Mutating an antibody Fv against a bacterial nucleotidyl transferase domain

The target was a bacterial polymerase nucleotidyl transferase domain-containing protein.

Target sequence: MTVTKENIKNIIRENREVLEKYSVKYIALFGSYARDEQEAGSDADFLVEFEKPTFRNYMGFLSEMKRLLNGNVDIVCKDALHKRIAPYILKEAEELI

Starting Fv, numbered sequentially along each chain: VH: QVQLVQSGAEVKKPGSSVKVSCKASGGTFPLYVISWVRQAPGQGLEWMGWIYPVLGTTNYAQKFQGRVIITADESSNTAYMELNSLKSEDTAVYYCAKARESPRYVLGPIRGGALGIWGQGTMVTVSS VL: DIVLTQTPLSLPVSLGDQASISCRSSQSLLGSDGKTYLHWYLQKPGQSPKLLIYKVSNRASGVPDRFSGSGSGTDFTLKISRVEAEDLGVYFCSQTVQNTRFTFGAGTKLELK

Backbone model:
């Protein structure tokens, strides 16, 4: 598990059609990968907004992201952030597009 | 870069209470899951409970339920463990420790994680 | 509660020896996410515990590669390929599979013969 923030950025840039397929209008990296503190077994944490926030788009995008990163991925919908947690997440989040 | 610094040693009488502090430096304290673990002299490690400060969520080991209160003050980046109705068996070093587990940001179970960063420990002696 | 049984409780060694410590759990430590929540700590004399291995086989930052972890389900092993003086102390296994009931093994003291 040697994925870095730069690797993630490149993968997203090279796979923009996946974002369009699942109607992703916003994606940012947060958590350990955004802080460059990731270790083996760390989840790559993504903050996402969908134009059409359906279960199919969420699960489909999650499945594709796990495949593209060959690893542990967690997707959090921006609108689903706990209001008390959101300020901390948004402060560290790095937009990927 | 994260450090946990605990309050100093205490000597207490049976039946009294103790409150140990754990001040975090570095990182983002409200998002830390802080556990308290104790170790009686010559004995092993015993988990007491944890707190997730930003949500105020706590979980206590059954053995300590009703006697332990774990709190946090986000303004001072400090977690506290208060143990009531002290007995001689409560003589131990008390540690705070930060989990490496990624925080859960929405509804769902908080996953357990390894304790990656430990405070220096606080000796609490309970004697008559 | 999940009981963790460590063997041996005392492990006398000479420097340069290979050491092997066992941890057996009373039930599976496999989480619903497919990950196994078994960890190893070292407590050197007079110090706080320090994380060595998390989730069975992942070395924490700064831990030398002579330390390795393995196992699955209920049976786990920590190995030290060549014991050094700085490795002496008490090793604890721990589980965090249930976030409300973390437990520790009783410890294995690694000491010189």
């Amino acid at each position: 598990m040697t994925v870095t923030k730069e690797n993630i950025k490149n993968i997203i840039r090279e796979n923009r059609e996946v974002l369009e397929k699942y109607s992703v209008k916003y994606i940012a990296l947060f958590g350990s990968y955004a802080r460059d503190e990731q270790e083996a077994g760390s989840d790559a944490d993504f903050l996402v907004e969908f134009e059409k926030p359906t279960f199919r788009n969420y699960m489909g995008f999650l499945s594709e992201m796990k495949r593209l990163l060959n690893g542990n991925v967690d997707i959090v919908c921006k609108d689903a952030l706990h209001k008390r947690i959101a300020p901390y997440i948004l402060k560290e989040a790095e937009e990927l597009i | 870069q994260v450090q946990l610094v605990q309050s100093g040693a205490e000597v207490k009488k049976p039946g009294s209470s103790v409150k140990v502090s754990c001040k975090a430096s570095g990182g983002t304290f409200p998002l830390y899951v802080i556990s308290w673990v104790r170790q009686a002299p010559g004995q092993g490690l015993e988990w007491m409970g944890w707190i997730y400060p930003v949500l105020g969520t706590t979980n206590y080991a059954q053995k300590f339920q009703g006697r332990v209160i774990i709190t946090a003050d986000e303004s001072s980046n400090t977690a506290y463990m208060e143990l009531n109705s002290l007995k001689s068996e409560d003589t131990a070093v008390y540690y705070c420790a930060k989990a490496r587990e990624s925080p859960r940001y929405v509804l769902g179970p908080i996953r357990g994680g390894a304790l990656g960063i430990w405070g220096q420990g606080t000796m609490v002696t309970v004697s008559s | 509660d999940i009981v963790l049984t460590q063997t041996p409780l005392s492990l006398p060694v000479s420097l340069g020896d290979q050491a092997s410590i066992s941890c057996r759990s009373s039930q599976s430590l496999l989480g619903s996410d497919g990950k196994t929540y078994l960890h190893w700590y070292l407590q050197k004399p007079g110090q706080s515990p320090k994380l060595l291995i998390y989730k069975v086989s992942n070395r924490a930052s700064g831990v030398p590669d002579r330390f390795s972890g393995s196992g699955s389900g209920t049976d786990f092993t920590l190995k030290i390929s060549r014991v050094e003086a700085e490795d002496l102390g008490v090793y604890f296994c721990s589980q965090t599979v249930q976030n409300t009931r973390f437990t520790f093994g009783a410890g294995t003291k690694l000491e010189l013969k």

No experiments stand behind these structures or binding outcomes; all are computed predictions.

Trial 1. VH Gly113Leu, in CDR-H3, left computed binding about unchanged. Neither residue made steady contact with the target, but the pose shifted. VH Arg104 gained a salt bridge to target Asp74 and packing against Phe30, while VH Glu74 lost its bonds to target Arg84 and Tyr88, and VH Tyr105 left Phe30. These changes may have cancelled out. The starting design remained the template, the best design so far.

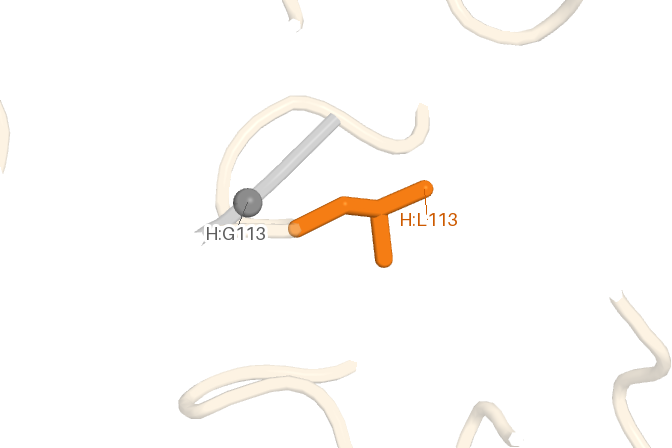
VH Gly113Leu, old residue gray and new orange, with the old binder laid onto the new pose and no target residue (otherwise blue) close enough to draw. The close-ups each come from a single predicted structure, whose polar contacts are dashed; the description keeps to bonds found in a majority of the models.

Trial 2. VH Pro109Ser was predicted to improve binding. This CDR-H3 position had no steady target contact before or after. Elsewhere, hydrogen bonds formed from the VH Gly27 backbone to target Glu37, VH Thr28 to target Glu92, and VH Arg100 to the target Ala40 backbone. VH Val54 lost its packing on target Ile85, and VH Glu74 its salt bridge. Removing proline's backbone constraint may have let the loops settle better. This variant became the template.

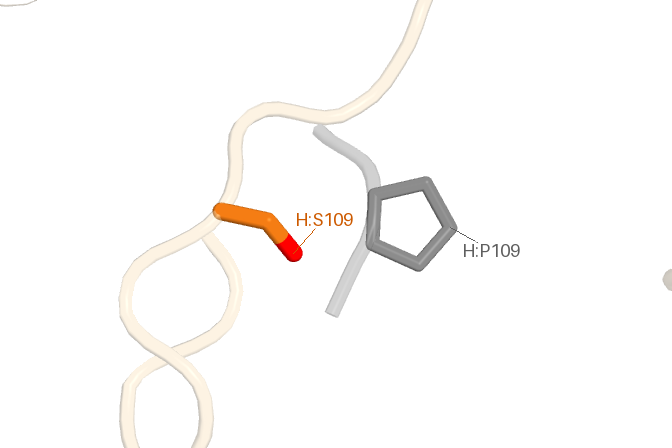
VH Pro109Ser, with the old binder laid onto the new pose.

Trial 3. With VH Arg111Lys, also in CDR-H3, computed binding went down. Arginine had formed salt bridges with target Asp43 and Asp74, whereas lysine only grazed Asp43. Two of the newly gained hydrogen bonds also disappeared. Positive charge alone was apparently insufficient, perhaps because arginine's broad guanidinium group can span two carboxylates. Arginine stayed.

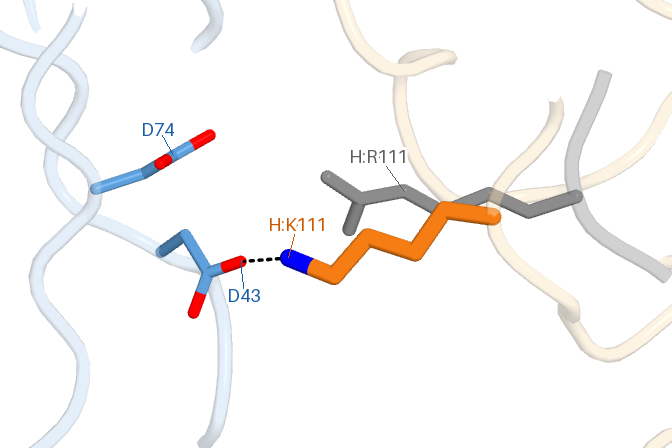
VH Arg111Lys with target Asp43 and Asp74.

Trial 4. VH Pro30Ser, in CDR-H1, was strongly disfavored by the calculation. Serine preserved proline's packing against target Tyr88 and added a hydrogen bond to it, but nearby VH Gly27 and Thr28 lost their bonds to target Glu37 and Glu92. Proline, which was retained, probably held the loop in a useful shape.

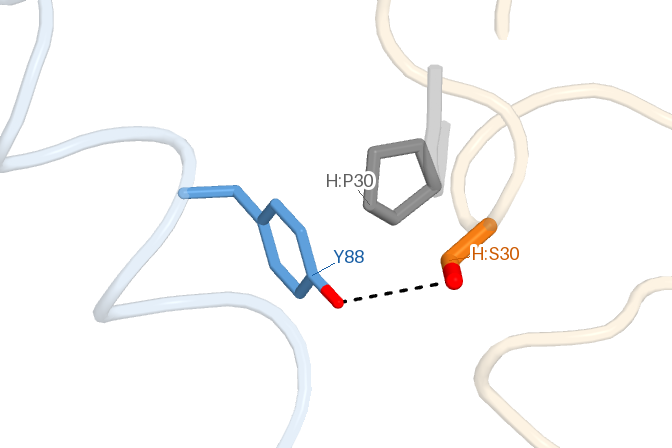
VH Pro30Ser with target Tyr88.

Trial 5. VH Arg104Asn was expected to enhance affinity. Both residues merely brushed target Ile85 from CDR-H3, but VH Val54 regained its packing against that isoleucine. The shorter, neutral side chain may have allowed a closer hydrophobic fit. The mutation joined VH Pro109Ser in the template.

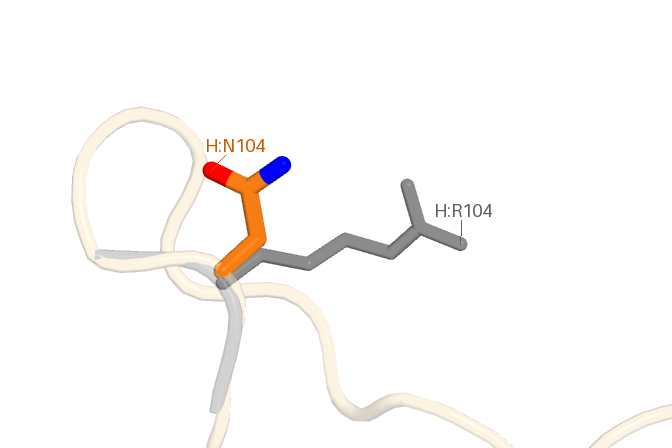
VH Arg104Asn, with no target residue near enough to draw.

Trial 6. The framework mutation VL Tyr54Leu was computed to be unfavorable. Tyrosine had lightly touched target Gly41, and leucine made no steady contact. VH Arg100 even gained packing and a salt bridge with target Glu39, so the contacts did not readily explain the decline. The template was unchanged.

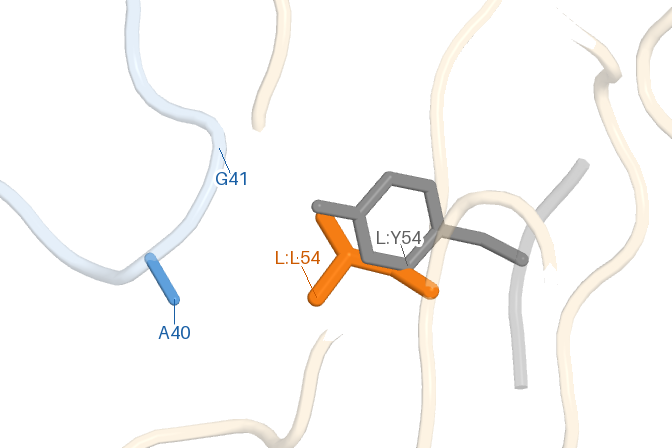
VL Tyr54Leu with target Ala40 and Gly41.

Trial 7. VH Tyr105Phe, in CDR-H3, was predicted to impair binding. Phenylalanine preserved the packing against target Phe30 and Ile89 and the backbone-to-backbone hydrogen bond with His82, but lost contact with Val76. The hydroxyl may have helped fill this site or position the ring, and tyrosine was kept.

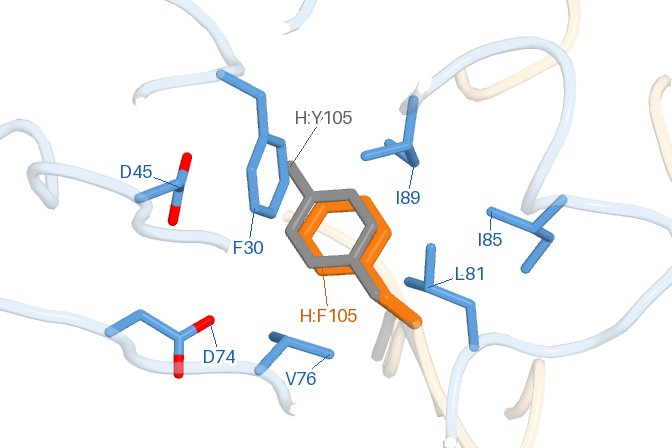
VH Tyr105Phe with target Phe30, Asp45, Asp74, Val76, Leu81, Ile85 and Ile89.

Trial 8. VH Pro30Glu was expected to reduce affinity greatly and was not kept. Like serine, glutamate packed against target Tyr88 and hydrogen-bonded to it, while the bond from VH Thr28 to target Glu92 vanished. New polar contacts to target Arg35 and Glu39 did not compensate, again suggesting that proline's control of loop shape mattered more.

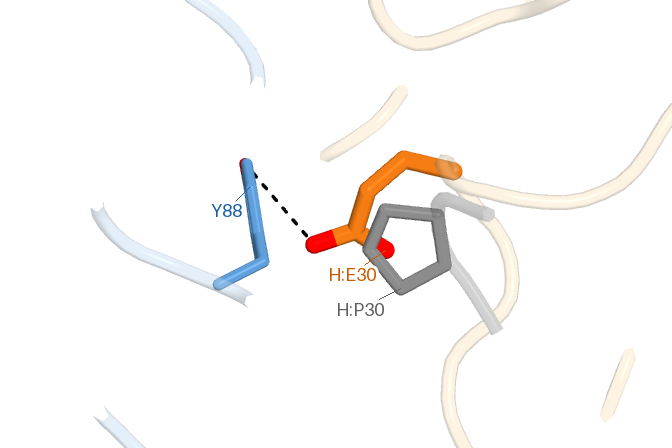
VH Pro30Glu with target Tyr88.

Trial 9. VH Val106Ile, in CDR-H3, was disfavored by the calculation. Valine had rested against target Ala80; isoleucine also reached Val76, but VH Tyr105 lost its own contact with that residue. The extra carbon seemed to compete with the neighboring ring for space, and valine stayed.

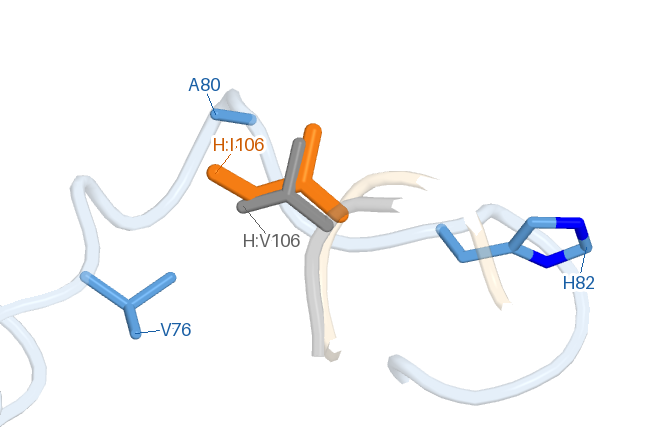
VH Val106Ile with target Val76, Ala80 and His82.

Trial 10. VH Gly113Leu, now made alongside VH Ser109 and Asn104, was computed to be favorable and entered the template. The position still had no steady target contact, and VH Leu31 lost its packing on target Tyr88, so contacts did not explain the gain. Leucine may have restrained CDR-H3 in a way that helped only after the earlier mutations.

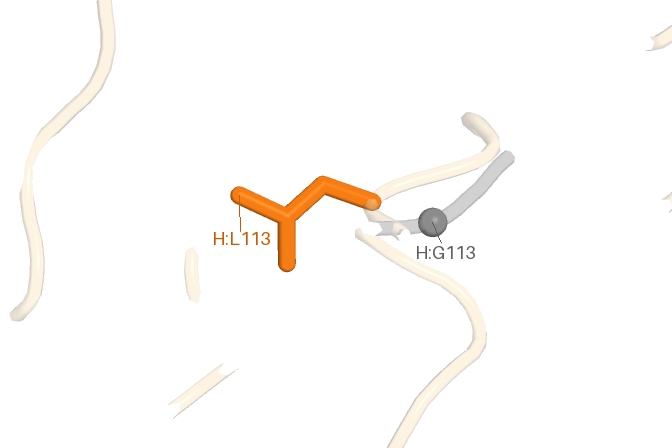
VH Gly113Leu, with the old binder laid onto the new pose.

Trial 11. With VH Val106Gln, computed binding went down sharply. Glutamine kept the contact with target Ala80 and added Val76. Placing a longer side chain with a polar amide against these nonpolar residues probably cost hydration without repaying it in hydrogen bonds. The template kept valine.

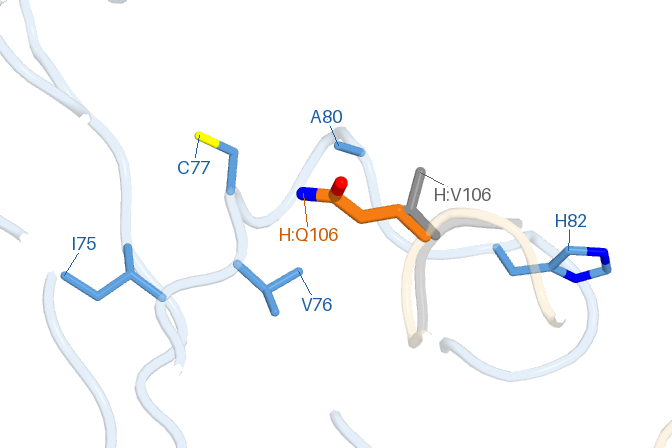
VH Val106Gln with target Ile75, Val76, Cys77, Ala80 and His82.

Trial 12. VH Pro103Arg, in CDR-H3, was predicted to impair binding severely and was dropped. Proline had only skimmed target Ile85, and arginine found no steady partner. Contacts appeared elsewhere with target Tyr88, Glu39 and Ala40, while VH Gly27 lost its bond to target Glu37. So large a penalty at so slight a contact suggested a structural role for proline.

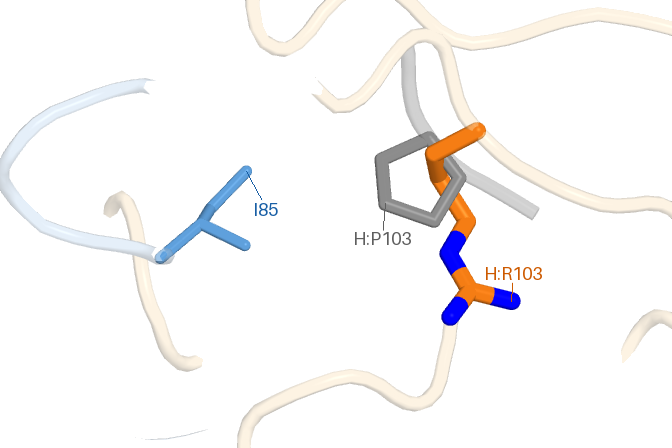
VH Pro103Arg with target Ile85.

Trial 13. VH Val54Tyr, in CDR-H2, was computed to be highly unfavorable. Valine had nestled against target Arg84, Ile85 and Tyr88. The variant could not be placed reliably on the target, so its contacts were uncertain, though the ring may simply have been too large. Valine was retained.

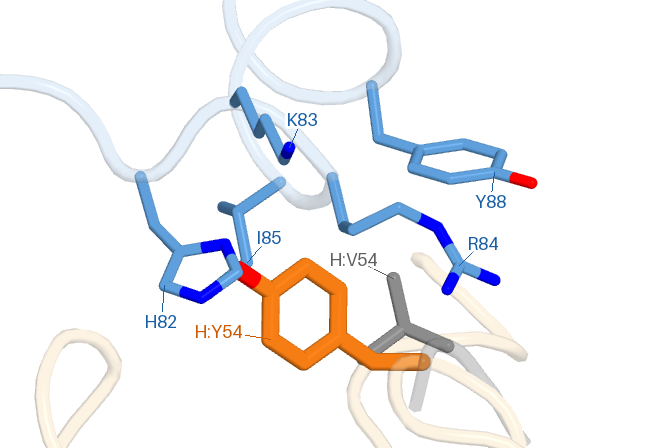
VH Val54Tyr laid onto the earlier design's pose, with target His82, Lys83, Arg84, Ile85 and Tyr88.

Trial 14. VH Val106Leu was expected to reduce affinity greatly. Leucine touched target Val76 as well as Ala80, but the pose shifted. Despite gains elsewhere, including a salt bridge from VH Glu74 to target Arg84, the CDR-H1 bonds to target Glu37 and Glu92 broke. Valine stayed, apparently best suited to a tight space; isoleucine may have cost least because it shares valine's beta branching.

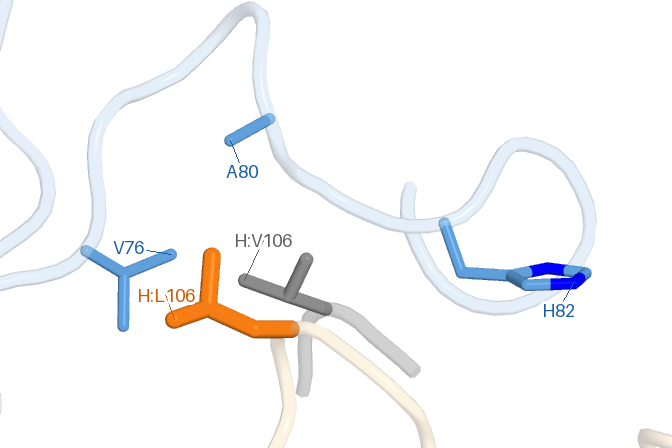
VH Val106Leu with target Val76, Ala80 and His82.

Trial 15. VH Gly26Arg, in CDR-H1, was neutral in the calculation. Arginine turned a glancing contact with target Glu37 into a salt bridge, but VH Gly27 lost its backbone hydrogen bond to the same glutamate. One interaction seemingly replaced another, and the template stood.

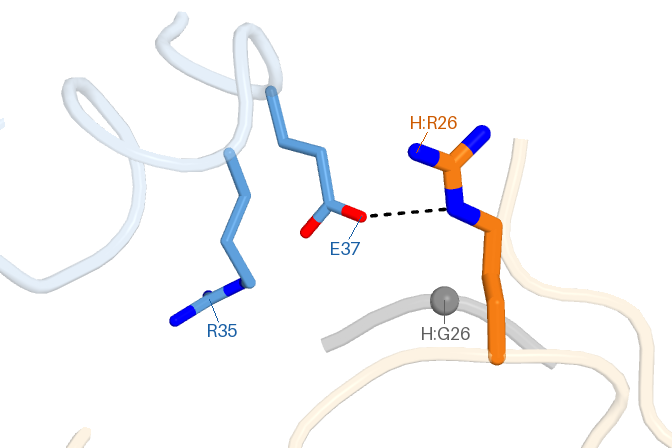
VH Gly26Arg with target Arg35 and Glu37.

Trial 16. VH Pro103Glu was strongly disfavored by the calculation and was not adopted. Glutamate gave up proline's light touch on target Ile85, and the pose moved. VH Glu101 gained a salt bridge to target Arg35, but hydrogen bonds to target Glu37, Glu92 and Tyr88 were lost. Since both charges fared poorly here, losing the proline ring was the likelier cause.

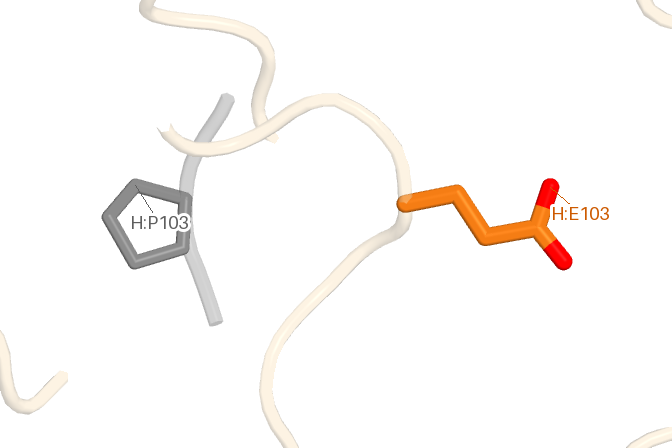
VH Pro103Glu, with the old binder laid onto the new pose.

The best design came from trial 10 and carried VH Arg104Asn, Pro109Ser and Gly113Leu. Its predicted binding was far better than that of the starting Fv, and its interface was modelled with confidence.

Final sequence: VH: QVQLVQSGAEVKKPGSSVKVSCKASGGTFPLYVISWVRQAPGQGLEWMGWIYPVLGTTNYAQKFQGRVIITADESSNTAYMELNSLKSEDTAVYYCAKARESPNYVLGSIRGLALGIWGQGTMVTVSS VL: DIVLTQTPLSLPVSLGDQASISCRSSQSLLGSDGKTYLHWYLQKPGQSPKLLIYKVSNRASGVPDRFSGSGSGTDFTLKISRVEAEDLGVYFCSQTVQNTRFTFGAGTKLELK

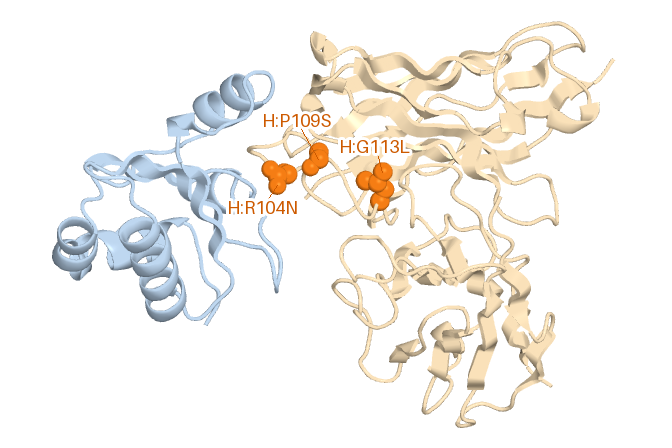
The final complex, target pale blue and binder pale orange, with side chains that differ from the start as orange spheres.

For this target, the predictions favored a snug hydrophobic interface built mainly from VH. Tyr105, hydroxyl included, suited target Phe30, Val76 and Ile89 and bonded to the His82 backbone. Small, branched valines suited VH 106, against target Ala80, and VH 54, against target Arg84, Ile85 and Tyr88. VH Thr28, Pro30, Leu31 and Leu55 completed that second patch, and VL Ser61 rested against target Glu39. Hydrogen bonds ran from the VH Gly27 backbone to target Glu37, VH Thr28 to target Arg35 and Glu92, and VH Glu74 to target Tyr88. Arginine was preferred to lysine at VH 111, although its salt bridges were not among the final contacts.

The predicted gains all came from CDR-H3 positions with little direct contact: asparagine at VH 104, serine at 109 and, with those in place, leucine at 113. The calculations argued against enlarging either valine, replacing VH Pro30 or Pro103, or exchanging VL Tyr54 for leucine, and they gave no reward for a mutated side chain whose new contact displaced a neighbor's.